# Nanobody substitutions against an Acidobacteriota carboxypeptidase regulatory-like domain

The target was the carboxypeptidase regulatory-like domain-containing protein from an Acidobacteriota bacterium.

Target sequence: MIQKGLSFAFFILVTSTIAAAQAHAPVVTMSVTSPDGRTQEVTAPESGLATVSLKDGTEYGFRPTIQDSTPWNRIVVTIFRTATTNAPTQLLGEVELKRGGPAVESKTNPSFKVAVPKVSPPATQPSSTT

Starting nanobody, numbered sequentially along the chain: QVQLQESGGGLVQPGGSLRLSCAASGLTSSIKFMGWFRQAPGKEREFVAMIFLLSGITDYADSVKGRFTISRDNGKNTVYLQMDSLKPEDTAVYYCAAATDFDYQTNRPEAYDSWGQGTQVTVSS

Folding the sequences together gives this model.
């Protein structure tokens, strides 16, 4: 299954409502196990969107929000069903994770197991000065 | 069980503002998200806004985007609805609602298992 969204989520970083602050956002790596049992690794900057497609073509978005300051140990991932021909983007739920901790089931419909193995400094900056 | 109490409704002129509050009590640690719905006489209950309590991510009905803002008080289990640029078509009873799971779409009443008693908002008459 071809996974979309890794590059798009990264590029969304530069178009945020506070462009300079978004350009310095940490990059969150998420491990997403879909209802069909497949596990995919996706990335997004904080408040950016990474996407995962299921075999039936339904696309889901994963938006990480960091809850603490450096070293960024507490992450909430918000889960969306992306827009379809006949329906707008739909918020499904959210799950709280520890960086490097075990996967947690989102208990959304459909349900995903989500983990955050790492959080990295902004990919486009030579140094993180935040 | 979660109990919800709205306040802040009233009468206001077109173009005016009101701020609604909703205080949650009881088993508040089980709440995943909260929202506001409204119902005008003879109409179905209509989604207005919702907020996820962990991330603070929000959603709004198209009819209120840019005019209404939902927010929360950190650690207090209270949500607010700031309503600006009010119009006569905003006249309704406003209900606070809370959800303890993610089984349903967040903009549907079925997603919410606790409801307040409602507060009347009347825009000019």
């Amino acid at each position: 299954m071809i996974q979309k969204g890794l590059s798009f989520a990264f590029f969304i970083l530069v178009t945020s409502t506070i462009a300079a602050a978004q350009a310095h956002a940490p990059v969150v790596t998420m491990s997403v196990t879909s209802p069909d049992g497949r596990t995919q690794e996706v990335t997004a900057p904080e408040s950016g969107l990474a996407t995962v497609s299921l075999k039936d073509g339904t696309e889901y978005g994963f938006r990480p929000t960091i809850q603490d300051s450096t070293p960024w140990n507490r992450i909430v991932v918000t889960i969306f069903r992306t827009a379809t021909t006949n329906a707008p983007t739909q918020l499904l739920g959210e799950v709280e994770l520890k960086r490097g901790g075990p996967a947690v089931e989102s208990k959304t419909n459909p349900s995903f197991k989500v983990a955050v193995p790492k959080v990295s400094p902004p990919a486009t900056q030579p140094s993180s000065t935040t | 069980q979660v109990q919800l109490q709205e306040s802040g409704g009233g009468l206001v002129q077109p173009g005016g503002s009101l701020r609604l509050s909703c205080a949650a009590s009881g088993l508040t640690s089980s709440i995943k998200f909260m929202g506001w719905f409204r119902q005008a006489p003879g109409k179905e209950r209509e989604f207005v806004a919702m907020i996820f309590l962990l991330s603070g991510i929000t959603d709004y009905a198209d009819s209120v985007k840019g005019r209404f803002t939902i927010s929360r008080d950190n650690g207090k289990n209270t949500v607010y609805l700031q309503m600006d640029s009010l119009k006569p078509e905003d006249t309704a009873v406003y209900y606070c609602a809370a959800a303890t799971d993610f089984d349903y779409q967040t903009n549907r009443p079925e997603a919410y298992d606790s409801w307040g008693q409602g507060t009347q908002v009347t825009v000019s008459s």

All structures and binding effects here were computed, not measured.

## Step 1: Leu54→Phe + Phe102→Tyr

Predicted affinity fell with this pair, so the starting design remained the template. In CDR2, Leu54 had packed against target Val76 and Glu94, with a backbone hydrogen bond to Glu94; Phe54 lay against Val76 and Gln67 instead. In CDR3, Phe102 had covered target Leu92, Gly93 and Thr108, whereas Tyr102 hydrogen-bonded to Glu94 and Glu96. The pose shifted and salt bridges formed, apparently without compensating for lost contacts, including binder Ser55's hydrogen bond to target Thr78.

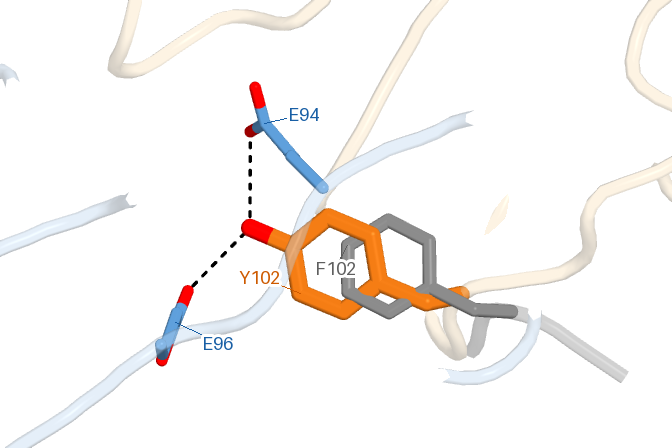
Phe102→Tyr near target Glu94 and Glu96 (blue), with the old side chain gray, the new one orange and the old binder laid onto the new pose. Throughout, dashed lines are the polar contacts of just the one model drawn; only those that persist from model to model count as bonds in the text.

## Step 2: Phe52→Ile

The Ile52 variant was far inferior by the score and had no reliable pose. In CDR2, Phe52 had spanned target Thr78, Leu91, Gly93 and Glu94. Glycine leaves room for a flat ring to lie against a strand, something branched isoleucine probably could not imitate.

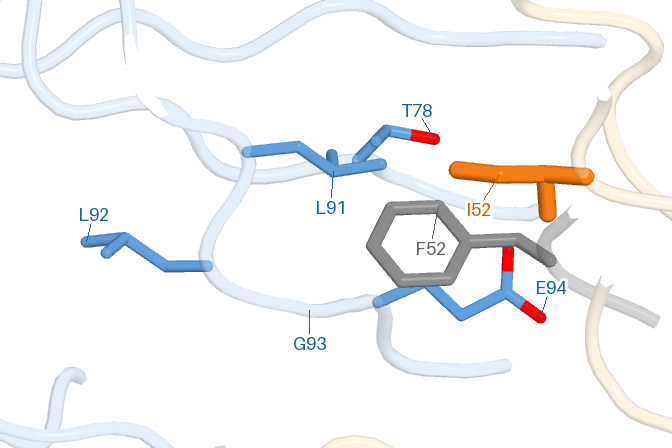
Phe52→Ile with target Thr78, Leu91, Leu92, Gly93 and Glu94.

## Step 3: Phe102→Leu

Leucine at 102 made predicted affinity fall sharply. It packed only against target Glu94, abandoning the ring's Leu92, Gly93 and Thr108 patch. Binder Leu54 and Ser55 also lost their backbone hydrogen bonds to Glu94, suggesting that the ring helped keep CDR2 in register.

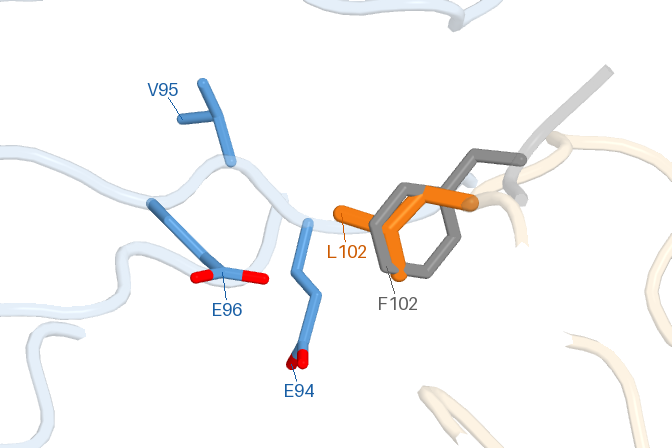
Phe102→Leu near target Glu94, Val95 and Glu96, with the old binder laid onto the new pose.

## Step 4: Gln105→Phe

This substitution was superior by the score and became the template. CDR3's Gln105 had packed against target Gln90 alone; Phe105 also reached Arg81 and Leu92. Binder Thr106 gained a backbone-to-backbone hydrogen bond with target Leu91, while binder Ile57 lost its Leu91 contact. Nonpolar cover for Leu92 and closer backbone pairing plausibly explained the gain.

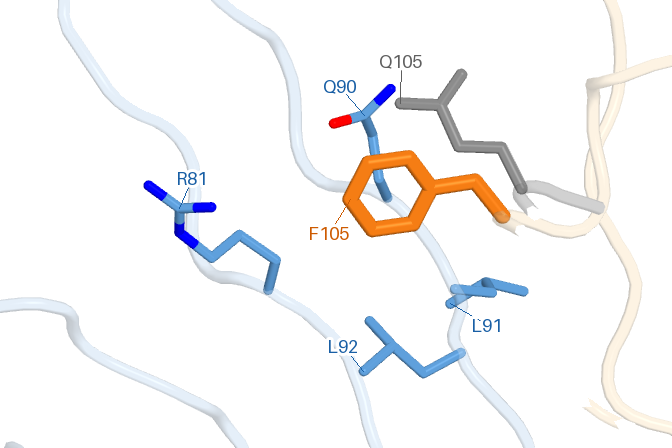
Gln105→Phe with target Arg81, Gln90, Leu91 and Leu92.

## Step 5: Asp103→Glu + Tyr104→Ser

Predicted affinity fell for this CDR3 pair. Binder residue 103 only grazed target Asn109 before and after, and Ser104 lost tyrosine's faint contact with target Leu92. Binder Thr106 even gained a hydrogen bond to the target's Leu91 backbone, so the contacts did not readily explain the decline.

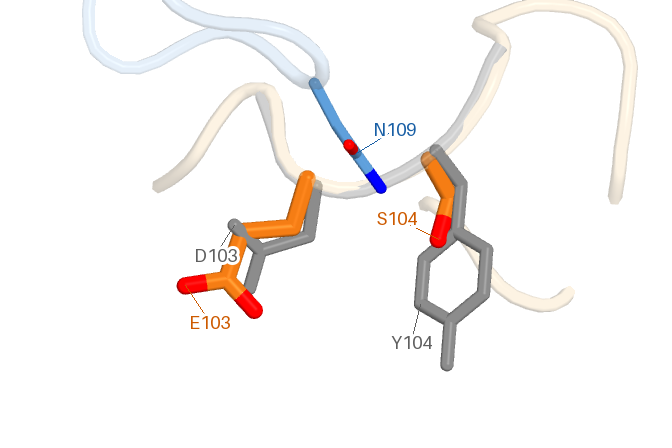
Asp103→Glu + Tyr104→Ser with target Asn109.

## Step 6: Ser55→Arg

With arginine at 55, predicted affinity fell steeply and the binding mode became uncertain. Ser55 had hydrogen-bonded to target Glu94 through both backbone and side chain. Arginine offered a complementary charge, but was probably too long for this close-range arrangement.

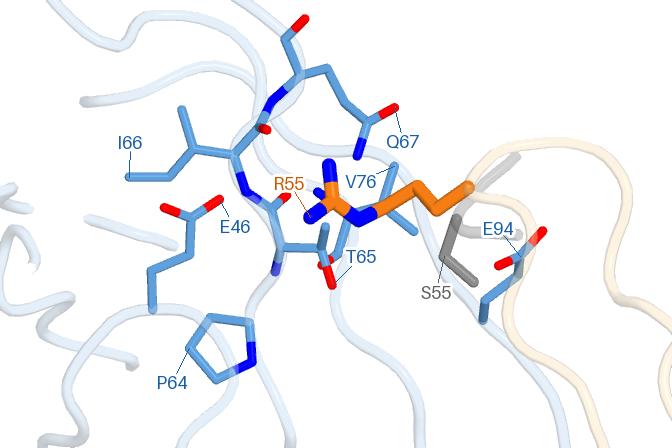
Ser55→Arg laid onto the earlier pose, with target residues including Gln67, Val76 and Glu94.

## Step 7: Leu53→Ile + Asp59→Pro

By the score, this CDR2 pair was far inferior, and no dependable complex emerged. Leu53 had only brushed target Glu94, while Asp59 had packed against Leu91. Proline may have distorted the binder's backbone, but neither substitution was tested alone.

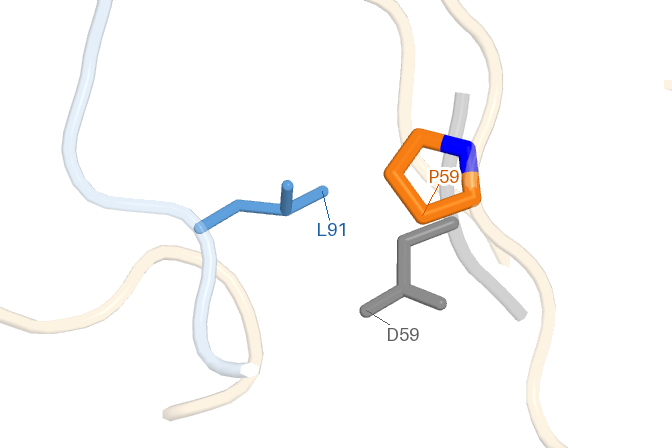
Asp59→Pro with target Leu91.

## Step 8: Phe102→Leu

On the Phe105 template, Leu102 again brought a large fall in predicted affinity, this time without a credible pose. The ring had rested on target Leu92, Gly93, Glu94 and Thr108. Hydrophobicity alone seemed insufficient there.

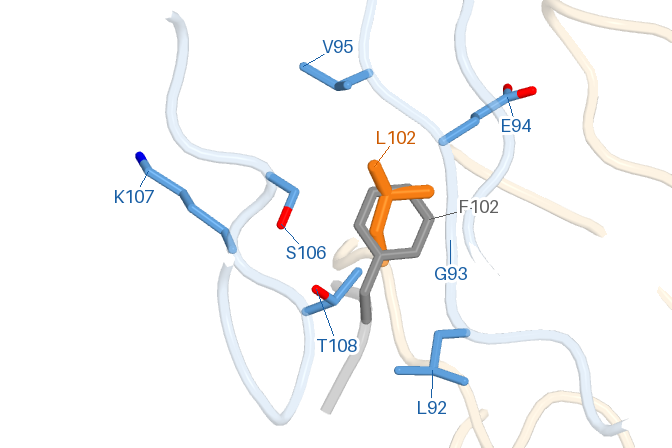
Phe102→Leu laid onto the earlier pose, with target Leu92 through Val95 and Ser106 through Thr108.

## Step 9: Leu54→Phe

Taken alone, Phe54 was far inferior by the score and could not be placed with confidence. Leucine had fitted against target Val76 and Glu94 while its backbone bonded to Glu94. The bulkier ring likely disturbed that fit, consistent with the lost Glu94 contact in step 1.

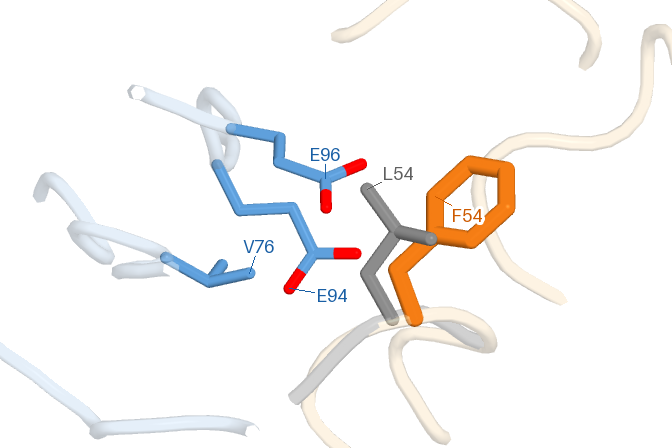
Leu54→Phe laid onto the earlier pose, with target Val76, Glu94 and Glu96.

## Step 10: Ala99→Gly + Phe102→Thr

Predicted affinity fell heavily, leaving the pose unresolved. CDR3's Ala99 had made no lasting target contact, though glycine could have loosened the loop. Small, polar threonine was unlikely to replace the ring over target Leu92 through Glu94 and Thr108, but the two effects could not be separated.

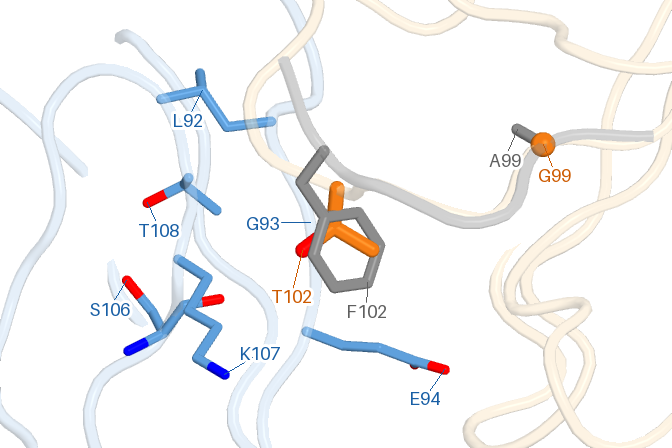
Ala99→Gly + Phe102→Thr laid onto the earlier pose, with target Leu92 through Glu94 and Ser106 through Thr108.

## Step 11: Leu54→Asp

Aspartate at 54 proved far inferior by the score, with no trustworthy pose. It removed leucine's nonpolar surface from target Val76 and would have brought negative charge near Glu94 and Glu96, probably costing packing and adding repulsion.

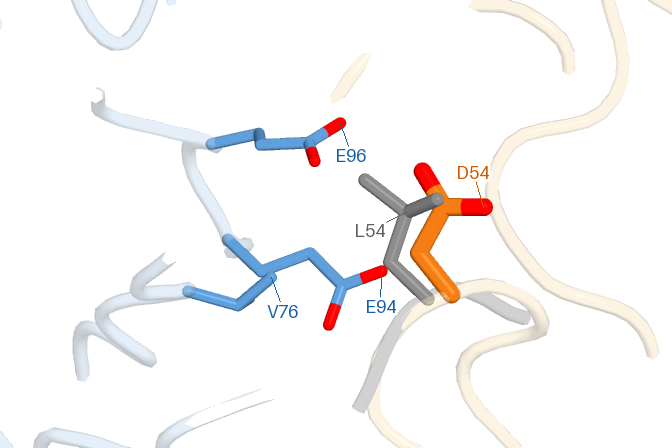
Leu54→Asp laid onto the earlier pose, with target Val76, Glu94 and Glu96.

## Step 12: Thr58→Val

Predicted affinity was essentially unchanged, and the template kept Thr58. Both similarly shaped side chains made only marginal contact with target Leu91, so the hydroxyl at this CDR2 position appeared dispensable.

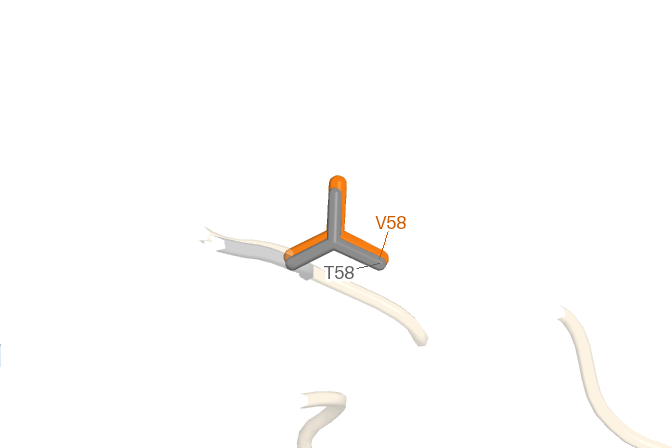
Thr58→Val, with no target residue close enough to be drawn.

## Step 13: Ile57→Gly

A steep fall in predicted affinity followed, and the pose became unreliable. Ile57 had packed against Arg63 and Thr78 on the target's strands. Glycine removed that side chain and may also have made CDR2 too flexible.

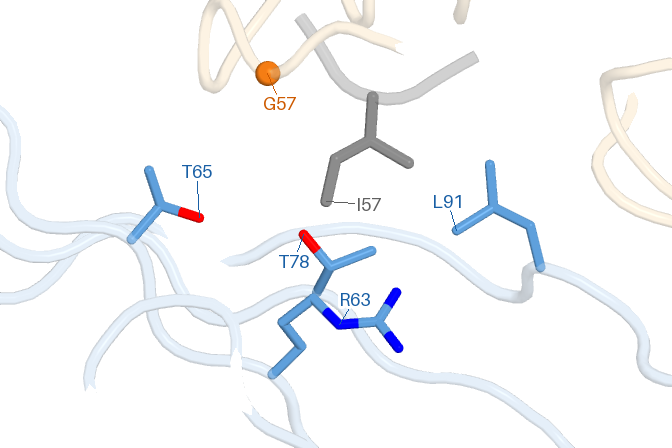
Ile57→Gly with target Arg63, Thr65, Thr78 and Leu91.

## Step 14: Asp103→Tyr + Tyr104→Phe

The score rated this pair inferior. Tyr103 still only skimmed target Asn109, and Phe104 lost the light contact with target Leu92. Binder Thr106's backbone pairing with target Leu91 disappeared too, suggesting that these peripheral residues influenced how CDR3 sat.

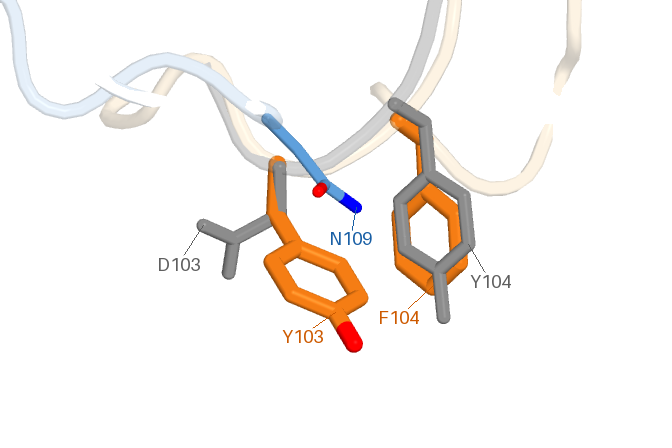
Asp103→Tyr + Tyr104→Phe with target Asn109.

## Step 15: Phe102→Ile + Thr106→Glu

Together, these made predicted affinity fall. Ile102 left the ring's patch and merely brushed target Glu94 and Lys107, while Glu106 lost threonine's packing and backbone bond with target Leu91. Binder Leu54 also slid from target Glu94 toward Gln67 and Glu96. Either substitution could have contributed.

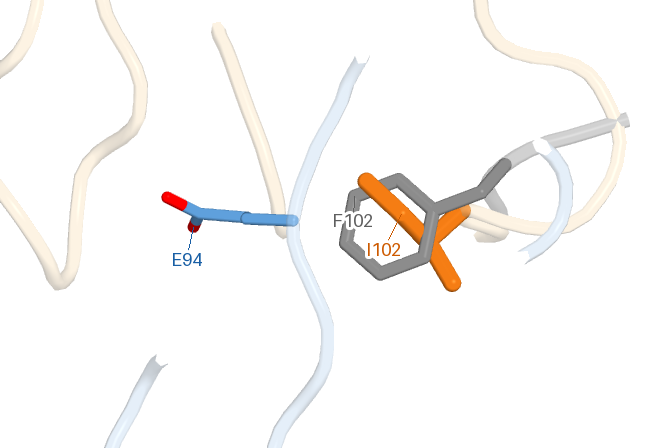
Phe102→Ile near target Glu94, with the old binder laid onto the new pose.

## Step 16: Phe52→Leu + Leu54→Met

This variant was far inferior by the score. Met54 preserved leucine's contacts with target Val76 and Glu94, whereas Leu52 kept Leu91 and Glu94 but lost Thr78 and Gly93. Alongside step 2, that pointed toward the missing ring, although methionine could not be cleared.

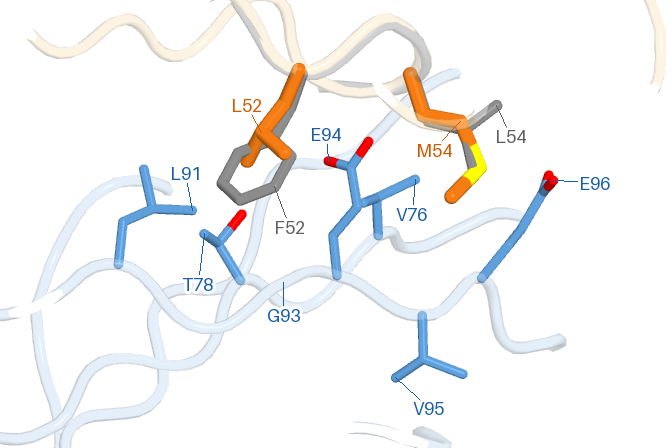
Phe52→Leu + Leu54→Met with target residues including Val76, Thr78, Leu91, Gly93 and Glu94.

## Step 17: Asn107→Phe

Predicted affinity fell a long way with Phe107, and no convincing pose was found. CDR3's Asn107 had only grazed target Gln90, so the contacts did not account for such a loss; altered loop shape was one possibility.

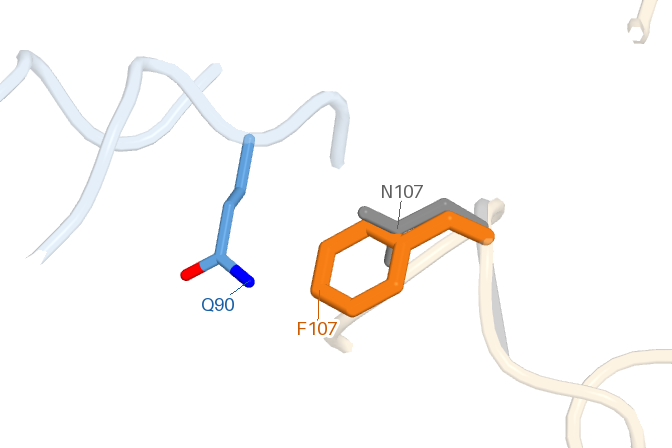
Asn107→Phe laid onto the earlier pose, with target Gln90.

## Step 18: Leu53→Glu + Phe105→Pro

Predicted affinity rose, and this pair joined the template. Glu53, like leucine, scarcely met target Glu94. Pro105 gave up target Arg81 but retained Gln90 and Leu92, and binder Thr106 added a hydrogen bond to the target's Leu91 backbone. That bond had also appeared in steps 5 and 16, so it did not guarantee improvement. Proline may have stiffened CDR3 while preserving nonpolar cover, but neither substitution was isolated.

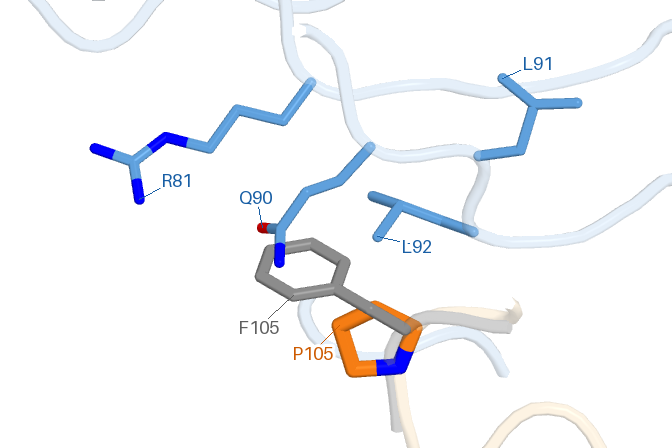
Phe105→Pro with target Arg81, Gln90, Leu91 and Leu92.

## The final design

The best design carried Leu53→Glu + Gln105→Pro relative to the start. It was far superior to the start by the score, with a confidently predicted interface.

Final sequence: QVQLQESGGGLVQPGGSLRLSCAASGLTSSIKFMGWFRQAPGKEREFVAMIFELSGITDYADSVKGRFTISRDNGKNTVYLQMDSLKPEDTAVYYCAAATDFDYPTNRPEAYDSWGQGTQVTVSS

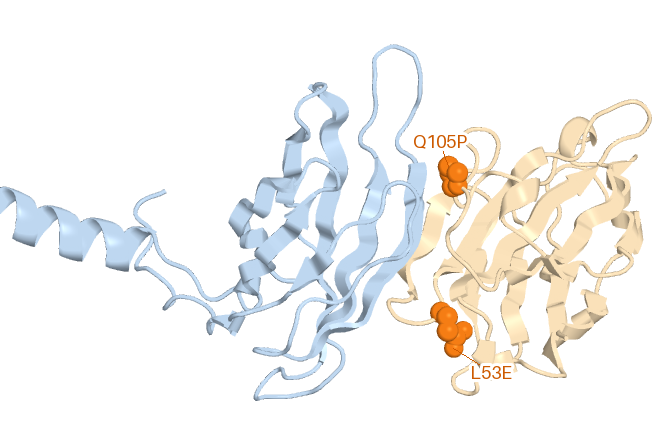
The final complex, with the target pale blue, the binder pale orange and the side chains that differ from the start as orange spheres.

## What the target wanted from a binder

The predictions favored gripping the target's Gln90–Glu94 strand with both CDR2 and CDR3. Phenylalanine suited binder positions 52 and 102, both lying against target Gly93 and Glu94; every variant replacing either ring was inferior by the score.

In CDR2, they favored medium-sized, nonpolar Leu54 against target Val76, small Ser55 hydrogen-bonding to Glu94, and Ile57 against Thr78, with Asp59 retained beside Leu91. In CDR3, they favored a nonpolar ring at 105 against target Gln90 and Leu92, with Thr106 bonding to the Leu91 backbone.

They argued against an aromatic or acidic residue at binder position 54, arginine at 55, glycine at 57 and phenylalanine at 107. Light contact did not imply freedom to substitute: position 58 tolerated valine, but both paired changes at 103 and 104 lowered predicted affinity.